# A nanobody against a bacterial transglycosylase SLT domain-containing protein

Target, a transglycosylase SLT domain-containing protein: MFDRIRVHPELALSEGNSIAFAVRKTSPELNAALDEFLAKRRTGTLHGNMLINRYYRNLRFVTNATAEAERARFSELTELFRDNADEYGLDWLMIMAQGFQESRLDHSVISPAGAVGVMQLLPTTAADMGVDDVTVLEDNVLAGVRYVRYLMDNFFDEPALEPSERLLFALAAYNAGPGRVRQMRQAAAERGLDRNLWFNNVERIAAERIGRETVQYVANIYKYYVAYRLIVEQNLASEAAPE

Starting nanobody, numbered sequentially like the target: EVQLVESGGGLVQPGGSLRLSCAASGFPNFRAGWIHWVRRAPGKGEELVARIFPYFGITYYADSVKGRFTISADISKNTAYLQMNSLRVEDTAVYYCARVDRDIDAPHLQYSSDHWGQGTLVTVSS

Predicted structure:
């Protein structure tokens, strides 16, 4: 359970109208915990360090002091996301971060294009994933998880793709269409970029050819994922404390 | 070119069994889409009988055939099957194999086109 900024298990996760990982510049205890978490994620590579610094800076500006409704939605949904993502071998925190990007975990959201619910699925897409009623919360999440797994296995199943990159490409494809993402990977290779890396590689082609929406979509999901990881690690540390 | 070819229809007595086959060719990824069995009885509209998504192994059956019909797929042969047991006179129809393609260049797998086989006649009669 996420709470405000005091590193409690109840710390809310959201951006905009609620608290995501609210890492304020004037909150040194939380900044120090975030710095320590990000140091563990830093690799010995320039690319990995650039990614960490990019999203660390963005996390430091995300604040919302009133997040009770979004904390409640996060708590209610944790078990649902975990159960469905685990069934399909997916990192449930990444899928939950995706749900936050899509709807801020609000199942009542319907887009102008007719995308429904927490995972923002068209009814026809949900039907393709074996879900007849996309307005049922549990089925909405199931269809979204199935669609991510489907994208990974049918469009991005290549030995050269690391599992984390397969997921990033699948997230991009969720937003832009898998054929378009594959075209962007080919174009990246033709430009001497690494077609097997999304960030700072295929992402750059996507920004040029299909616009900033998909780039922001994946970047935001990764940002929320890092924030969720921080909260989960702090909750585990709190539970392990001798008392 | 994309083709779906049904086979296995014929005349059978009530209570009998038939196995229909749907051989698919020209599809880039057979396992990654629904294969439907649809029937049309004389003077009636189309009824979805069963469907399978081979990659997920997920199936659907109409209430009218549940427990009597079984859909399956052999990915290595690009073929779907409909095992029809305990056949009734009201199962008499032309049975079609169908697949809906989605636009992979669009988000959310938007509709692209339908592909239908020629149909195979099943007659259940004394």
């Amino acid at each position: 359970m996420f709470d405000r900024i005091r590193v409690h298990p109840e710390l809310a996760l959201s951006e905009g109208n609620s608290i995501a990982f609210a890492v304020r510049k004037t909150s040194p205890e939380l900044n120090a915990a975030l710095d320590e978490f990000l140091a563990k994620r830093r690799t010995g590579t320039l690319h990995g360090n650039m990614l960490i610094n990019r999203y660390y800076r963005n996390l430091r500006f995300v604040t919302n002091a009133t997040a009770e409704a979004e904390r409640a939605r996060f708590s209610e949904l944790t078990e649902l996301f975990r159960d469905n993502a685990d069934e399909y071998g997916l990192d449930w925190l990444m899928i939950m971060a995706q749900g936050f990007q899509e709807s801020r975990l609000d199942h009542s959201v319907i887009s102008p294009a007719g995308a429904v619910g927490v995972m923002q699925l068209l009814p026809t897409t949900a039907a393709d994933m074996g879900v007849d009623d996309v307005t049922v919360l549990e089925d909405n999440v199931l269809a979204g998880v199935r669609y991510v797994r489907y994208l990974m296995d049918n469009f991005f199943d290549e030995p050269a793709l690391e599992p984390s990159e397969r997921l990033l490409f699948a997230l991009a494809a969720y937003n832009a269409g898998p054929g378009r993402v594959r075209q962007m990977r080919q174009a990246a290779a033709e430009r001497g970029l690494d077609r097997n890396l999304w960030f700072n590689n295929v992402e750059r082609i996507a920004a040029e050819r299909i616009g900033r929406e998909t780039v922001q979509y994946v970047a935001n999901i990764y940002k929320y994922y890092v924030a969720y990881r921080l909260i989960v690690e702090q909750n585990l540390a709190s539970e392990a404390a001798p008392e | 070119e994309v083709q779906l070819v049904e086979s296995g229809g014929g005349l059978v007595q009530p209570g009998g069994s038939l196995r229909l086959s749907c051989a698919a060719s020209g599809f880039p990824n057979f396992r990654a889409g629904w294969i439907h069995w649809v029937r049309r009885a004389p003077g009636k509209g189309e009824e979805l009988v069963a469907r399978i998504f081979p990659y997920f192994g997920i199936t659907y059956y109409a209430d009218s055939v549940k427990g009597r019909f079984t859909i399956s797929a052999d990915i290595s042969k690009n073929t779907a099957y409909l095992q029809m047991n305990s056949l009734r006179v009201e199962d008499t129809a032309v049975y079609y194999c169908a697949r809906v393609d989605r636009d992979i260049d669009a988000p959310h797998l938007q509709y692209s086109s339908d592909h239908w086989g020629q149909g195979t006649l099943v007659t259940v009669s004394s």

All structures and binding effects described here were computed, not measured.

## CDR2 beside target D153

Y55R, in the binder's CDR2, was predicted to render it less potent at binding. The tyrosine had rested against target D153 and hydrogen-bonded to it. Arginine might seem a natural partner for aspartate, but this variant could not be placed reliably on the target. The ring's shape may have mattered more than an opposite charge.

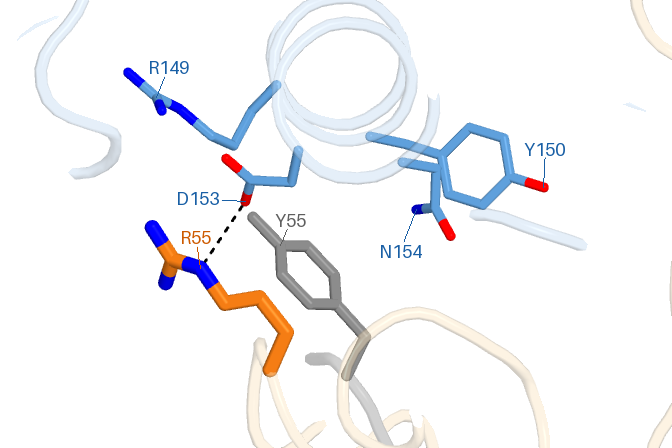
Y55R is shown near target R149, Y150, D153 and N154, with the old side chain gray, the new one orange and target residues blue. Only one of the repeated predictions is pictured each time, with dashes for its possible hydrogen bonds; the text goes by what most predictions agree on, which may be fewer bonds.

## CDR3 against target Y147, Y150 and D128

L109F, in CDR3, likely disfavored complex formation, according to the prediction. The leucine had lain against target Y147 and Y150. Phenylalanine preserved the hydrophobic character but gave no dependable binding geometry, so a poor fit for its larger, flat ring remained only an inference.

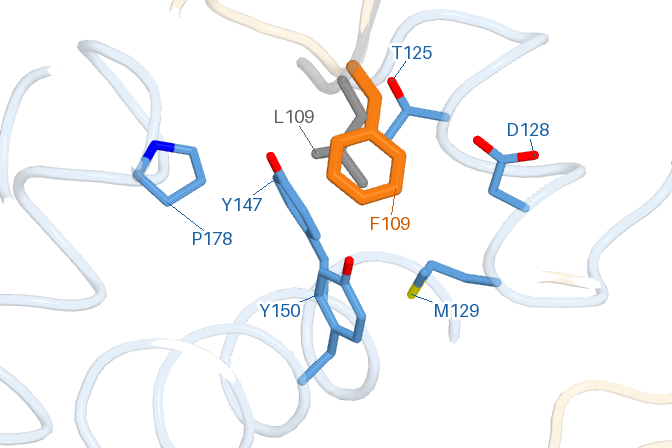
L109F is shown with target T125, M129, Y147 and Y150.

Per the model, L109A probably impaired recognition of the target. No trustworthy arrangement emerged here either, but a methyl group would plausibly cover less of the two target tyrosines than leucine had. The starting design remained the running best.

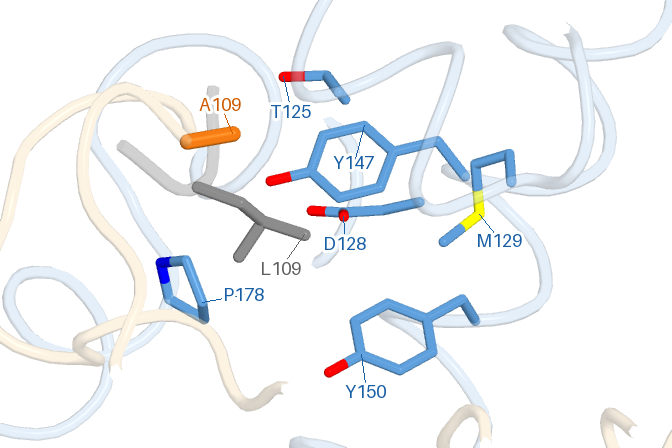
L109A is shown with target T125, M129, Y147 and Y150.

R102Y, also in CDR3, rendered the binder far more potent in predicted binding. Arginine had formed a salt bridge with target D128, whereas tyrosine hydrogen-bonded to it and kept the close contact. Further along the loop, binder P107 gained packing against target N175 and G177, and the backbone of binder H108 gained a hydrogen bond to target Y147. Better seating of the whole loop may have outweighed the lost charge pair. This variant became the running best.

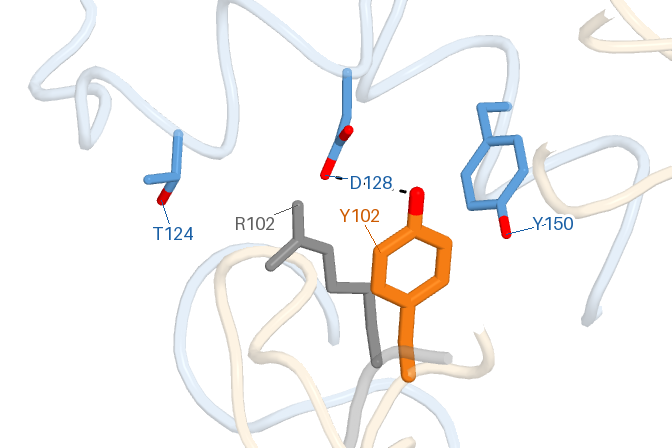
R102Y is shown with target T124, D128 and Y150.

## CDR2 near target R146

I58L likely left modelled complex formation about where it was. Isoleucine had only grazed target M129, G130 and R146, while leucine settled against R146. Rearranging a similar hydrophobic side chain at this lightly engaged spot apparently offered little, and the change was not kept.

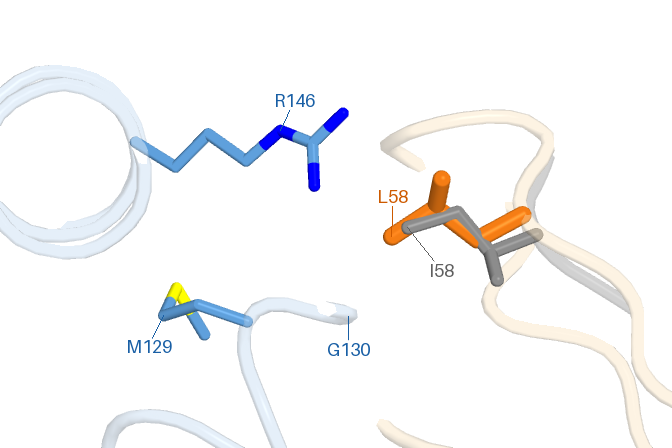
I58L is shown with target M129, G130 and R146.

## CDR3 along target A176 and Y147

Per the model, P107I probably impaired recognition severely. Proline had fitted against target N175, A176 and G177, and the isoleucine variant had no reliable placement. Proline's compact ring restricts the backbone, so it may have both shaped the loop and allowed a close approach to these small residues.

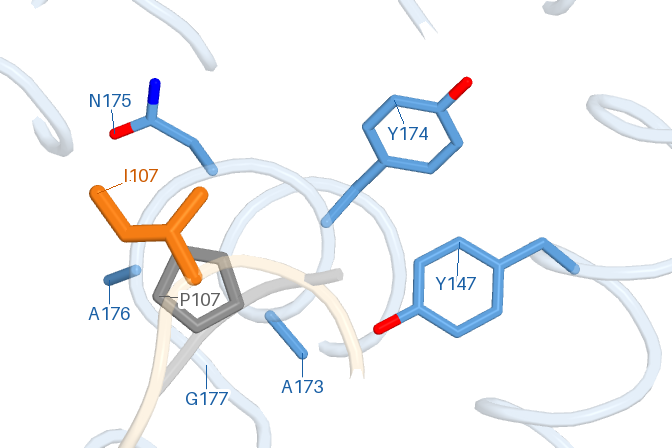
P107I is shown with target Y174, N175, A176 and G177.

L109P was predicted to render the binder far less potent at binding. In the running best, leucine touched target T125, Y147 and Y150. With proline the structure was too uncertain to interpret, though a shorter reach and the loss of a backbone NH were plausible costs. Neither change was carried forward.

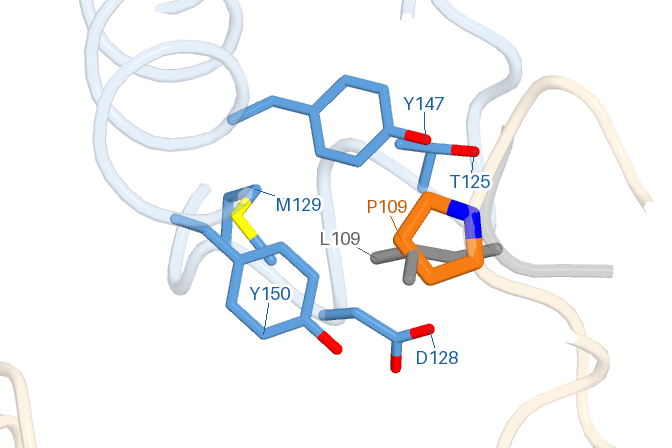
L109P is shown with target T125, M129, Y147 and Y150.

## CDR1 at target D153 and N154

R31S likely disfavored formation of the computed complex. Arginine had hydrogen-bonded to target N154 and the backbone of D153, while the short serine made no lasting contact. Binder N29 also lost its bond to target N154, and binder A32 lost its hold on target Y150. New CDR2 packing against target R146 and R149 apparently did not compensate, and arginine stayed.

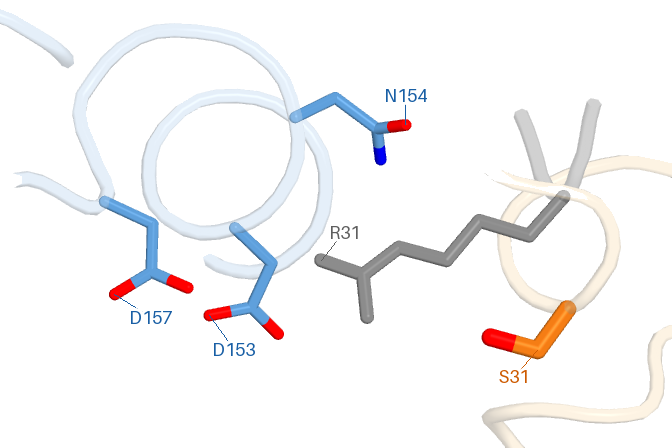
R31S is shown with target D153, N154 and D157.

## The loops around target L122 to M129

Per the model, H108L in CDR3 probably enhanced recognition greatly. Histidine had packed against target L122, with its backbone hydrogen-bonded to target T125 and Y147. Leucine kept those interactions and extended the packing to target T125, Y147 and Y174. This largely nonpolar patch seemed to suit a hydrocarbon side chain better than a polar ring. H108L joined R102Y in the running best.

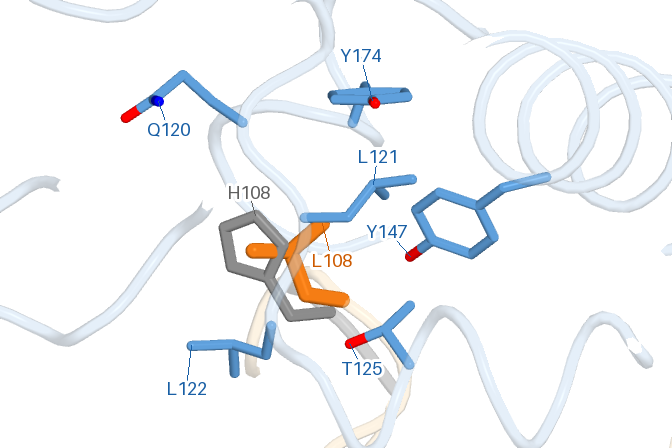
H108L is shown with target L122, T125, Y147 and Y174.

F53L, in CDR2, was predicted to render the binder more potent at binding. Phenylalanine had pressed against target M129 and Y150, whereas leucine only brushed target D128 and M129. The gains lay elsewhere: binder R51 formed a salt bridge with target D128, binder I58 packed against target M129, and binder Y60 hydrogen-bonded to the backbone of target A127.

Binder W34 lost its bond to the target D128 backbone, and binder L108 lost contact with target Y174. On balance, the smaller side chain may have let its neighbors approach more favorably. F53L was added to the running best.

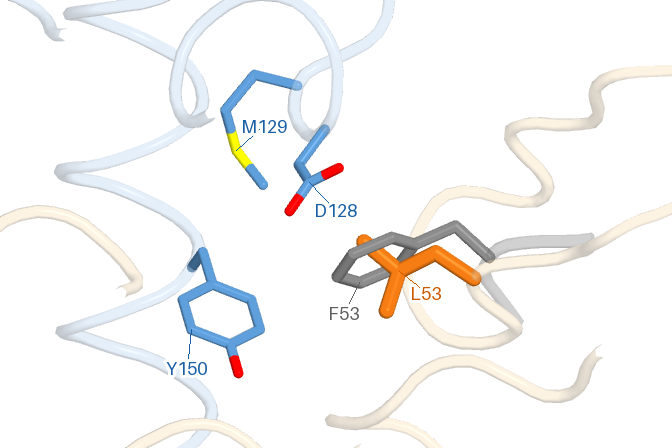
F53L is shown with target D128, M129 and Y150.

W34S, in CDR1, likely disfavored complex formation in the model. Tryptophan had leaned on target D128, which serine scarcely reached. The new interactions of binder R51 and Y60 disappeared, although binder F56 and L108 gained some packing. The bulky ring may have supported the nearby polar contacts, and it was retained.

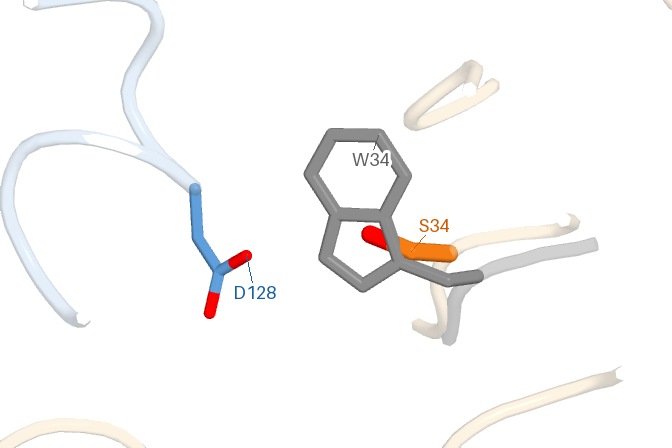
W34S is shown with target D128.

Per the model, Y102V in CDR3 probably impaired recognition sharply. In the running best, tyrosine hydrogen-bonded to target D128 and lay against target Y150. Valine, short and without a hydroxyl, did neither, and binder P107 lost contact with target G177. Gains elsewhere, including a salt bridge from binder R31 to target D157, seemingly fell short. Tyrosine stayed.

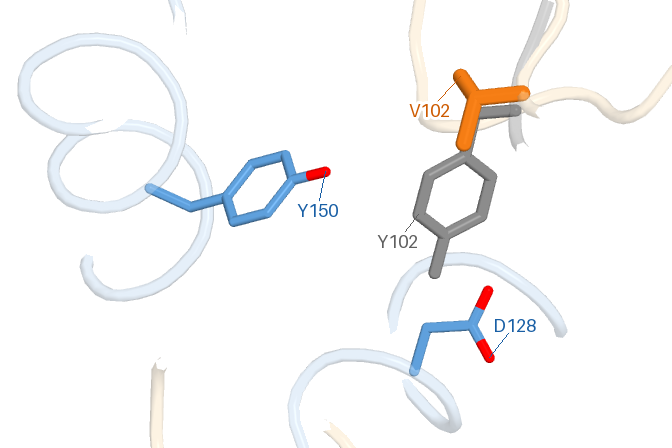
Y102V is shown with target D128 and Y150.

## CDR3 from target R180 to L122

D105L rendered the binder neither clearly more nor less potent in predicted binding. Aspartate's hydrogen bond to target Q183 gave way to packing against target G179 and R180, while the binder's backbone bond to R180 persisted. Either the exchange was even or the backbone mattered most. The change was not adopted.

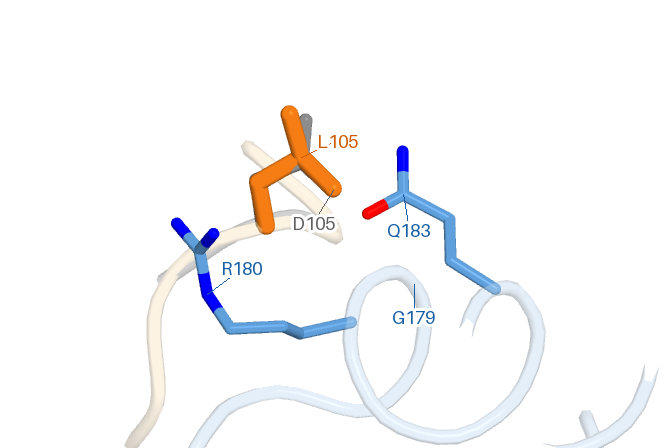
D105L is shown with target G179, R180 and Q183.

L108G likely disfavored modelled complex formation by a wide margin. Glycine kept the backbone bond to target Y147 but lost the one to target T125, along with all of leucine's packing. Binder L109 took over a backbone bond to T125, among other shifts, which pointed to lost nonpolar surface or added flexibility as the cost. Leucine was kept.

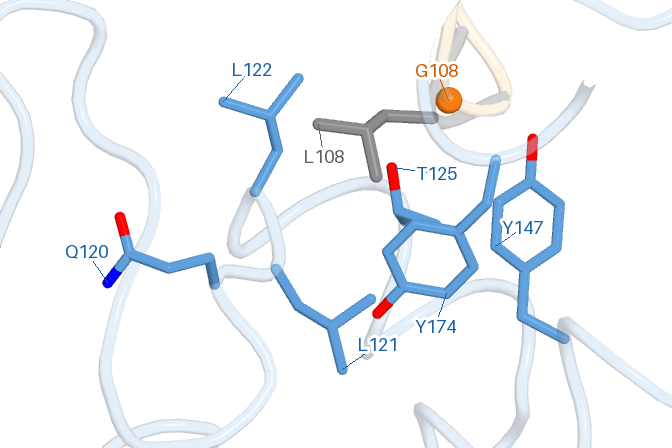
L108G is shown with target L122, T125, Y147 and Y174.

## CDR1 and CDR3 along target Y147 to N154

Per the model, R31Y in CDR1 probably impaired recognition greatly. Tyrosine only skimmed target N154 and reproduced neither of arginine's hydrogen bonds. Binder W34 regained its bond to the target D128 backbone, but CDR2 lost some packing against target M129 and Y150. Together with the serine variant, this suggested a need for arginine's reach and hydrogen-bond donors, and R31 stayed.

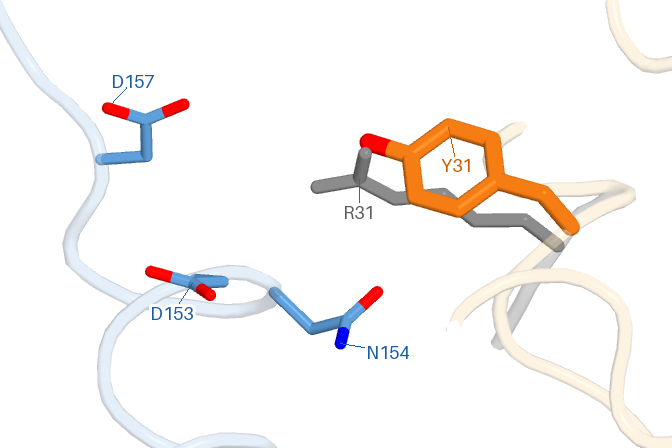
R31Y is shown with target D153, N154 and D157.

L109F, now made on the running best carrying R102Y/H108L/F53L, was predicted to render the binder far less potent at binding. Phenylalanine kept leucine's contacts with target T125, M129, Y147 and Y150 and added target D128, while binder Y60 lost its bond to target A127. These contacts did not readily explain so large a drop, though crowding was possible. The change was discarded.

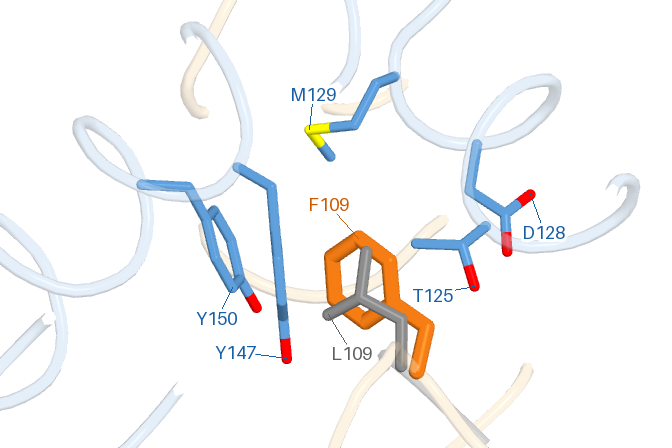
L109F is shown with target T125, D128, M129, Y147 and Y150.

## The whole interface

The best design overall carried F53L/R102Y/H108L. It had a confidently modelled interface and was predicted to bind far better than the starting nanobody.

Final sequence: EVQLVESGGGLVQPGGSLRLSCAASGFPNFRAGWIHWVRRAPGKGEELVARILPYFGITYYADSVKGRFTISADISKNTAYLQMNSLRVEDTAVYYCARVDYDIDAPLLQYSSDHWGQGTLVTVSS

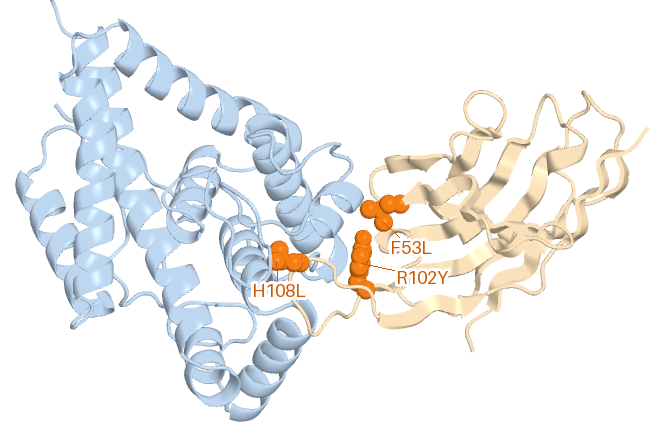
The final complex is shown with the target pale blue, the binder pale orange and the side chains changed by F53L/R102Y/H108L as orange spheres.

The predictions favored a closely fitted CDR3: tyrosine at 102 spanning target D128 and Y150, proline at 107 against target N175 to G177, and leucines at 108 and 109 covering target L122, T125, M129, Y147 and Y150. In the binder's other loops, they favored a long hydrogen-bond donor in R31, a bulky ring in W34, a hydrogen-bonding ring in Y55, and leucine over phenylalanine at 53. Binder positions 58 and 105 accepted leucine without clear gain.

The binder changes they argued against were shrinking W34, Y102 or L108, replacing R31 or P107, putting arginine at 55, and making L109 either larger or smaller. Fit appeared to matter more than added bulk or charge.